# Minibinder variants against Candida glabrata FK506-binding protein 2

The target was the FKBP-type PPIase domain of FK506-binding protein 2 from Candida glabrata.

Target sequence: GDMVSVHYTGSLAENGKVFDSSLRRNEPIQFKLGAGQVIAGWEQGITGMCLGEKRTLHIPPELAYGSRGAGGVIPPNAVLDFDVELVDIA

Starting binder: MDEELLISYFLRTAMKMTAISKRVEKGGEPTEEQLDFLKFRLRELFKSVKMNKEMALEQYEELKENAKDMPGKEKIIKALEEVLNEQ

Structure prediction before any mutation:
């Protein structure tokens, strides 16, 4: 149930194309871990991280944006790679 | 307009919609906290690029299209409309 702040860089596993990064604005995303506020792959992959820890998450589509994708940015059934860093726990 | 910023905030909003839909797939209901955070992210999107009404409507329509076949779409779309109506 902790509020966490996470820096991330997300890319499409199929071609390595970066689709988003919080680092370009130095503005992490904040959410309540375990509250169903982010994709399931993030909840599973970030749980148990220590402050300052970095992980690379390899997330299948069923734990990400699924067959719908997201707009024209995340294609259907995309496997995503996220480099994540836990930068704050409140 | 900073297209990278727009894309980033759009994806953060879509992430909230996806999380809500996943809860409904498991037989639950969207929580008020989930709906509040969805609305918070959409407000951040609208503020991040100083959107005029036309831009806000375009983003709403794109998000609504993403949500149209999601379990839980009625409450998701209602939340999006509430924020749009604030503009």
């Amino acid at each position: 149930g902790d509020m966490v702040s996470v820096h991330y860089t997300g890319s499409l596993a199929e071609n390595g194309k970066v689709f988003d990064s919080s680092l370009r604005r130095n503005e992490p995303i904040q959410f309540k871990l375990g509250a169903g506020q982010v994709i399931a792959g993030w909840e599973q992959g970030i749980t148990g991280m220590c402050l300052g820890e970095k992980r690379t998450l390899h997330i299948p589509p069923e734990l990400a944006y699924g067959s719908r994708g997201a707009g024209g940015v995340i294609p259907p059934n995309a496997v995503l790679d996220f480099d994540v860093e836990l930068v704050d726990i409140a | 307009m900073d297209e990278e910023l727009l894309i980033s905030y759009f994806l953060r909003t879509a992430m909230k919609m996806t999380a809500i839909s996943k809860r409904v797939e498991k037989g639950g209901e969207p929580t008020e906290e989930q709906l509040d955070f969805l609305k918070f992210r959409l407000r951040e999107l609208f503020k991040s690029v100083k959107m005029n009404k036309e831009m806000a409507l375009e983003q709403y329509e794109e998000l609504k299209e993403n949500a149209k076949d999601m379990p839980g779409k009625e409450k998701i779309i209602k939340a999006l409309e509430e924020v749009l109506n604030e503009q």

All structures and binding effects described here were computed, and none was measured in an experiment.

## 1. Asp69Phe

With phenylalanine in place of Asp69, the complex was predicted to be looser than with the starting binder, the initial baseline. This binder loop residue had hydrogen-bonded through its backbone to target Arg68. The mutant could not be placed reliably, so the fate of that bond was unclear.

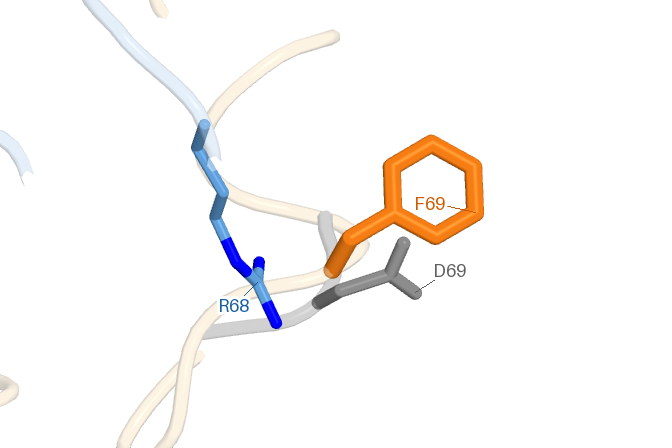
Asp69Phe near target Arg68, with the old side chain gray, the new one orange and target residues blue. These views use one predicted model apiece and draw its polar contacts as dashes; the text goes by what most predictions agree on, which may be fewer bonds.

## 2. Met15Ile

Isoleucine in place of Met15 appeared highly detrimental to predicted binding. From binder helix 1, methionine had nestled against target Val38, Ile39 and Trp42. No dependable binding mode emerged, but a shorter, branched side chain may reach this hydrophobic patch poorly.

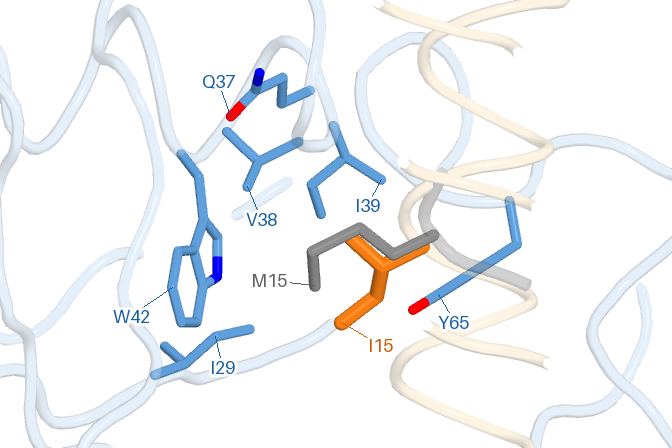
Met15Ile with target Val38, Ile39, Trp42 and their neighbors.

## 3. Met70Thr

Threonine in place of Met70 was computed to be a strongly affinity-reducing change. The binder's loop methionine had rested against target Arg68. Threonine offers less nonpolar surface to lay along an arginine, a possible explanation that the mutant's uncertain placement could not confirm.

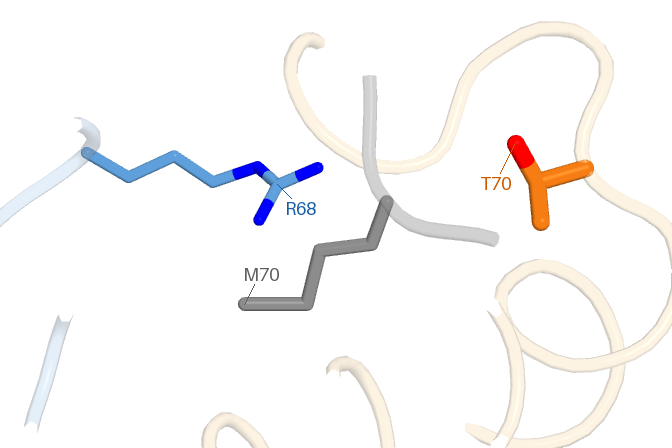
Met70Thr laid onto the baseline's pose, beside target Arg68.

## 4. Phe10Glu

For glutamate in place of Phe10, the predicted call was much weaker binding. The ring on binder helix 1 had covered target Gly71. The mutant's position was unresolved, though a carboxylate probably suited the exposed glycine backbone less than a flat ring did.

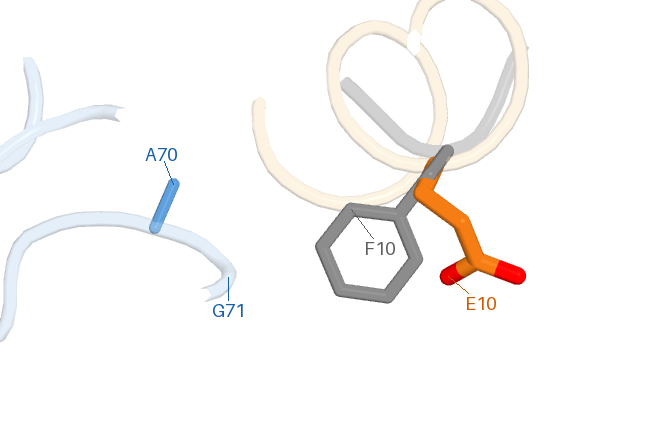
Phe10Glu beside target Ala70 and Gly71.

## 5. Ala14Met

The complex with methionine in place of Ala14 was predicted to be far tighter. Alanine, on binder helix 1, had only grazed target Tyr65 and Ala70, whereas methionine settled against Ala70, plausibly filling spare room beside that loop. Binder Phe37 also exchanged target Met3 for Phe31 as a packing partner. This mutant became the baseline.

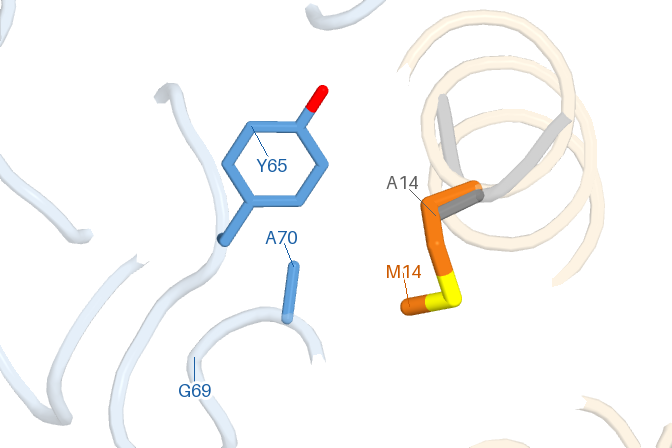
Ala14Met with target Tyr65, Gly69 and Ala70.

## 6. Asn66Trp

Tryptophan in place of Asn66 appeared very damaging to modelled binding. Asparagine, on binder helix 3, had hydrogen-bonded to the backbone of target Gly71. The bulky indole may have been unable to reproduce that bond, although there was no trustworthy structure to check.

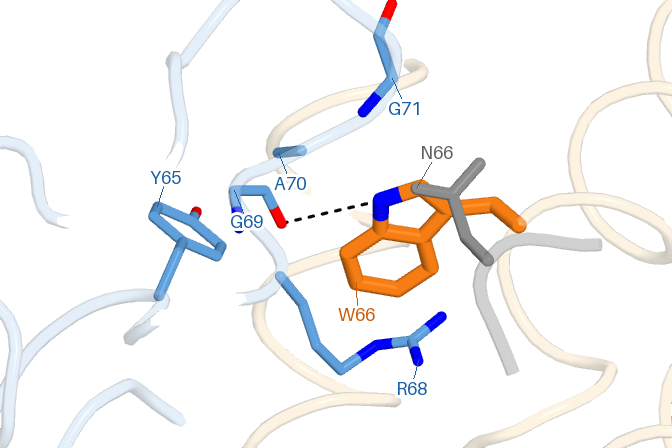
Asn66Trp with target Tyr65 and Arg68 through Gly71.

## 7. Leu11Pro and Ile20Met

Proline in place of Leu11, with methionine in place of Ile20, sharply reduced computed affinity. On binder helix 1, Leu11 had lain against target Phe19, Asp20 and Val73, while Ile20 only brushed Gly36. The mutant found no convincing orientation. Proline may have distorted the helix, but neither mutation was tested alone.

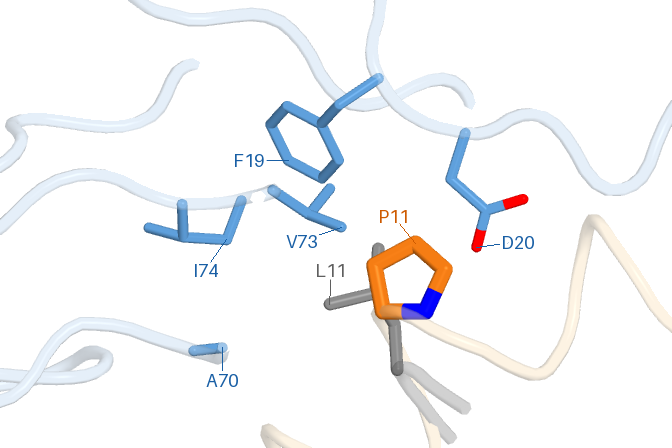
Leu11Pro laid onto the baseline's pose, near target Phe19, Asp20 and Val73.

## 8. Leu11Arg and Asp69Ala

For arginine in place of Leu11 and alanine in place of Asp69, the prediction was a large loss of binding. One put a charge where leucine had met target Phe19 and Val73, and the other altered the binder loop beside target Arg68. Burying that charge could have been costly, but the geometry was uncertain and the two effects were inseparable.

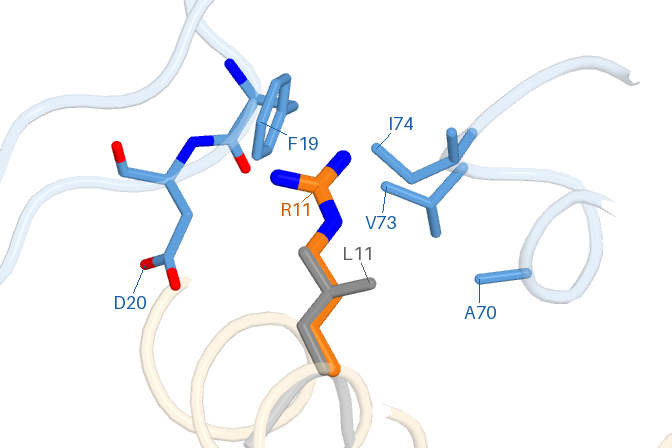
Leu11Arg laid onto the baseline's pose, near target Phe19, Asp20 and Val73.

## 9. Ala19Thr and Met70Tyr

With threonine in place of Ala19 and tyrosine in place of Met70, the modelled complex was far looser. Ala19, on binder helix 1, had fitted against target Gln37 and Val38, and the loop's Met70 against target Arg68. Either larger side chain might have crowded its partners, but no reliable arrangement emerged to show this.

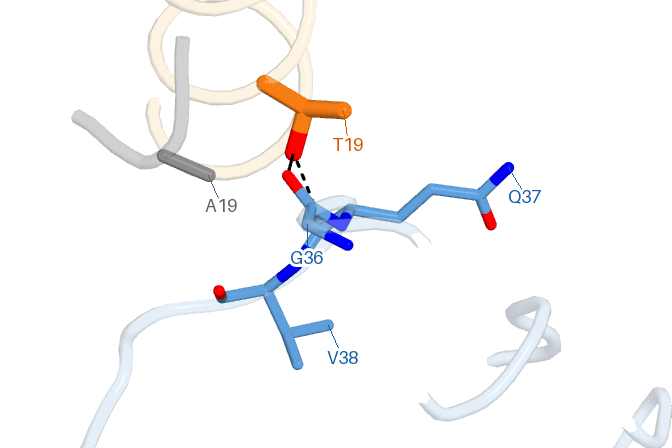
Ala19Thr with target Gly36, Gln37 and Val38.

## 10. Leu11Tyr

Tyrosine in place of Leu11 appeared strongly detrimental to predicted binding. It kept contact with target Phe19 and Asp20, reached Ala70 and Ile74, and hydrogen-bonded to the Ala70 backbone. However, binder positions 7 and 11 both lost their packing against target Val73, which may have outweighed those additions.

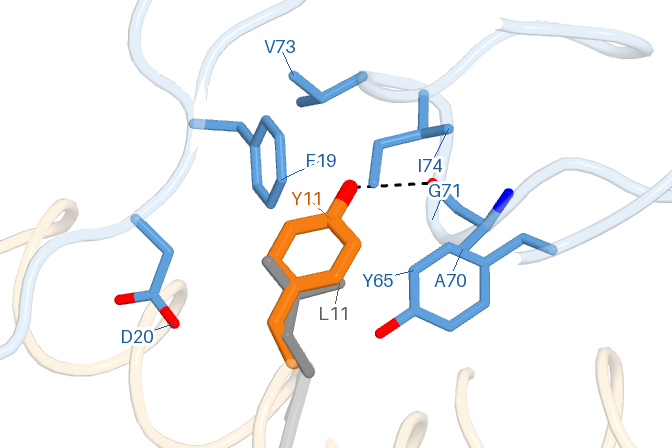
Leu11Tyr among target Phe19, Asp20, Ala70, Val73 and Ile74.

## 11. Lys22Asp and Ser48Lys

Aspartate in place of Lys22, with lysine in place of Ser48, was predicted to enhance affinity. On binder helix 1, position 22 gave up a hydrogen bond to the backbone of target Glu62 and had no lasting partner. On helix 2, Lys48 formed a salt bridge with target Glu27, where serine had made no persistent contact. The bridge was a plausible source of the gain, though neither mutation was isolated. Both joined Met14 in the baseline.

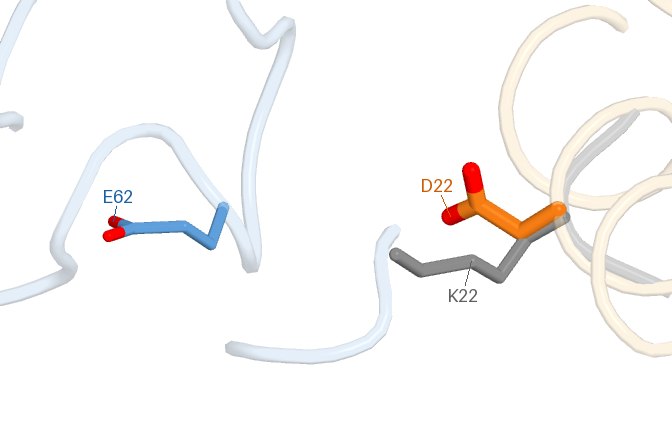
Lys22Asp near target Glu62.

## 12. Leu11Tyr

On the updated baseline, the predicted call for tyrosine in place of Leu11 was reduced binding. Leucine's contacts with target Phe19 and Val73 gave way to packing against Ala70 and Ile74 and a hydrogen bond to the Ala70 backbone. Binder Ile7 again lost target Val73, and binder Lys16 lost its bond to target Gln37. The repeated loss at Val73 suggested that the larger ring fitted poorly.

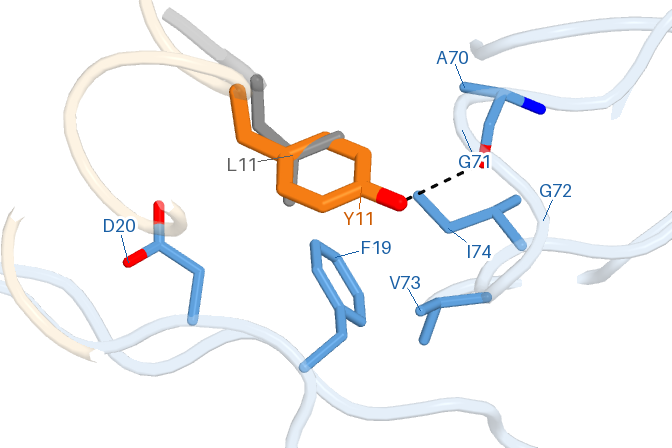
Leu11Tyr with target Phe19, Asp20 and Ala70 through Ile74.

## 13. Ala19Asn

The complex with asparagine in place of Ala19 was predicted to be about as tight as the baseline. Packing moved from target Gln37 and Val38 to Gly36, with a new hydrogen bond to that glycine's backbone. The backbone of binder Leu11 also gained a bond to target Tyr65. Against this, binder Lys16, Thr18 and Glu33 lost, respectively, a hydrogen bond to target Gln37, packing against Ile39 and a salt bridge with Lys32. The changes seemed to cancel, and the mutation was not kept.

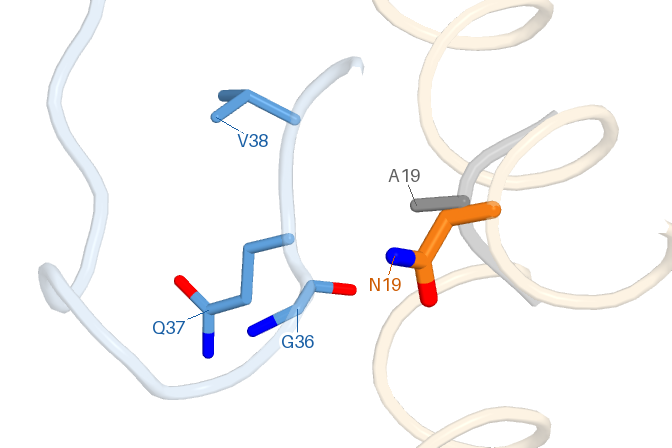
Ala19Asn with target Gly36, Gln37 and Val38.

## 14. Lys16Ala

Alanine in place of Lys16 appeared highly beneficial to computed binding. Lysine, on binder helix 1, had leaned on target Gln37 and hydrogen-bonded to its backbone, while alanine scarcely reached it. Binder Arg12 gained a hydrogen bond to the backbone of target Pro28. These contacts did not readily explain so large a gain, though removing lysine may have eased crowding or repulsion among the binder's positive charges. Ala16 entered the baseline.

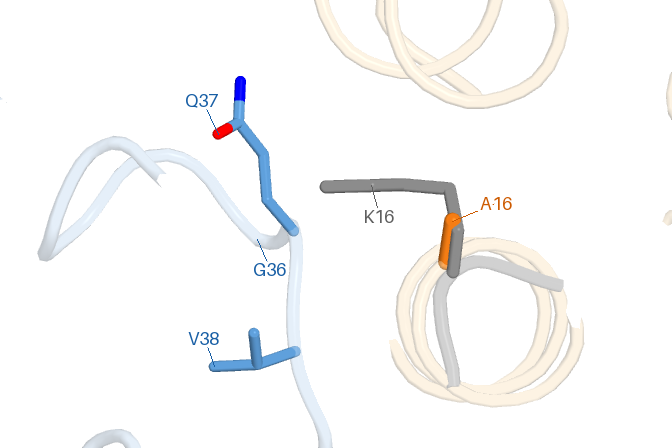
Lys16Ala with target Gly36, Gln37 and Val38.

## 15. Phe37Ile

Isoleucine in place of Phe37 was modelled as a roughly affinity-neutral change. This position on binder helix 2 kept its contact with target Gln37 but lost Phe31, suggesting that the aromatic pairing contributed little. The baseline retained phenylalanine.

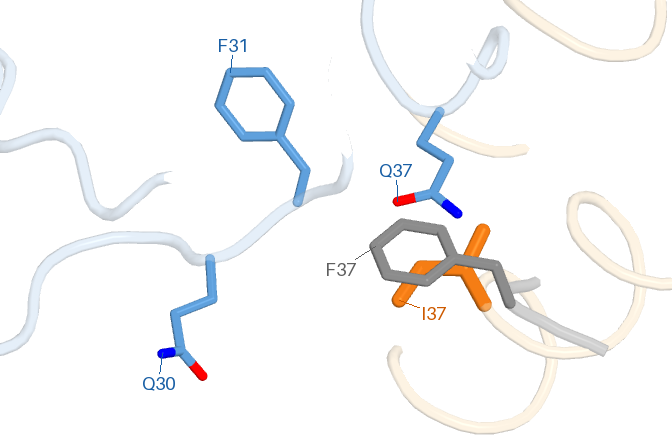
Phe37Ile with target Gln30, Phe31 and Gln37.

## 16. Leu11Asn and Ile20Arg

For asparagine in place of Leu11 and arginine in place of Ile20, the predicted call was much weaker binding. A polar amide replaced the leucine that had met target Phe19, Asp20 and Val73, and a charge replaced the isoleucine that had skimmed target Gly36. Lost hydrophobic packing was a reasonable suspect, but the mutant could not be positioned with confidence and either mutation could have contributed.

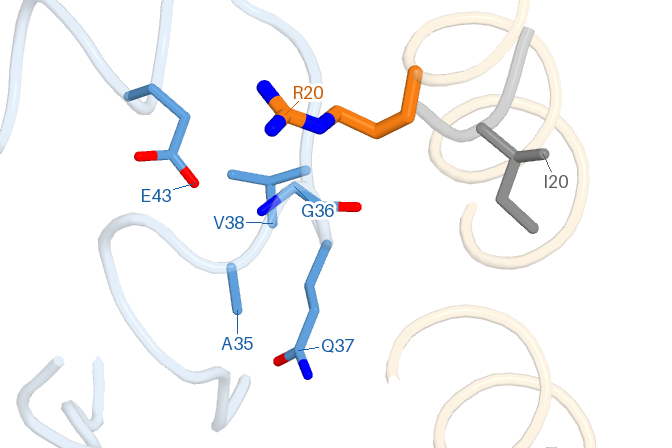
Ile20Arg laid onto the baseline's pose, near target Ala35 through Val38 and Glu43.

## The resulting design

The best design overall was mutant 14, which carried methionine in place of Ala14, alanine in place of Lys16, aspartate in place of Lys22 and lysine in place of Ser48. Its interface was modelled with confidence, and its predicted binding was far better than the starting binder's.

Final binder: MDEELLISYFLRTMMAMTAISDRVEKGGEPTEEQLDFLKFRLRELFKKVKMNKEMALEQYEELKENAKDMPGKEKIIKALEEVLNEQ

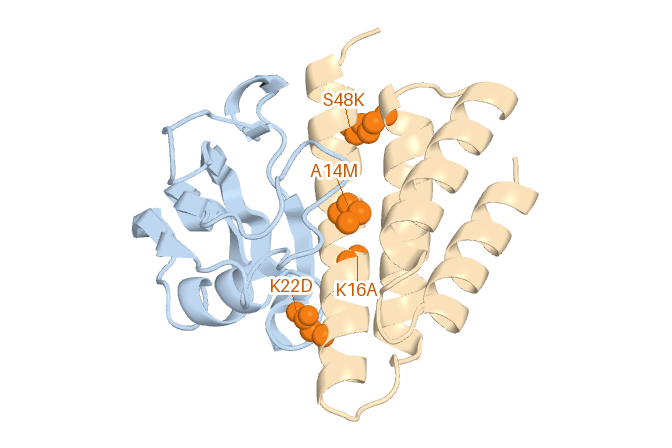
The whole final complex, with the target pale blue, the binder pale orange and side chains that differ from the start as orange spheres.

## What this target wants from a binder

The predictions favored a hydrophobic face on binder helix 1: an aromatic ring at position 10 over target Ala70 and Gly71, leucine at 11 against Phe19 and Val73, methionine at 14 against Ala70, and methionine at 15 against Val38, Ile39 and Trp42. Beside target Gln37, they preferred a small alanine to lysine at binder position 16.

Around that face, they favored keeping binder Asn66 for its bond to target Gly71, and Asp69 and Met70 beside target Arg68. Binder Lys48, which bridged to target Glu27, was favored together with Asp22. Binder Ser8, Arg12, Gln34 and Arg41 supplied further hydrogen bonds but were never varied, while positions 19 and 37 tolerated asparagine and isoleucine, respectively.

The predictions argued against glutamate at binder position 10, isoleucine at 15, tryptophan at 66, phenylalanine at 69 and threonine at 70. Every mutant that replaced Leu11 fared worse, although only tyrosine was tested alone. An extra hydrogen bond there did not improve predicted binding when packing against target Val73 was lost.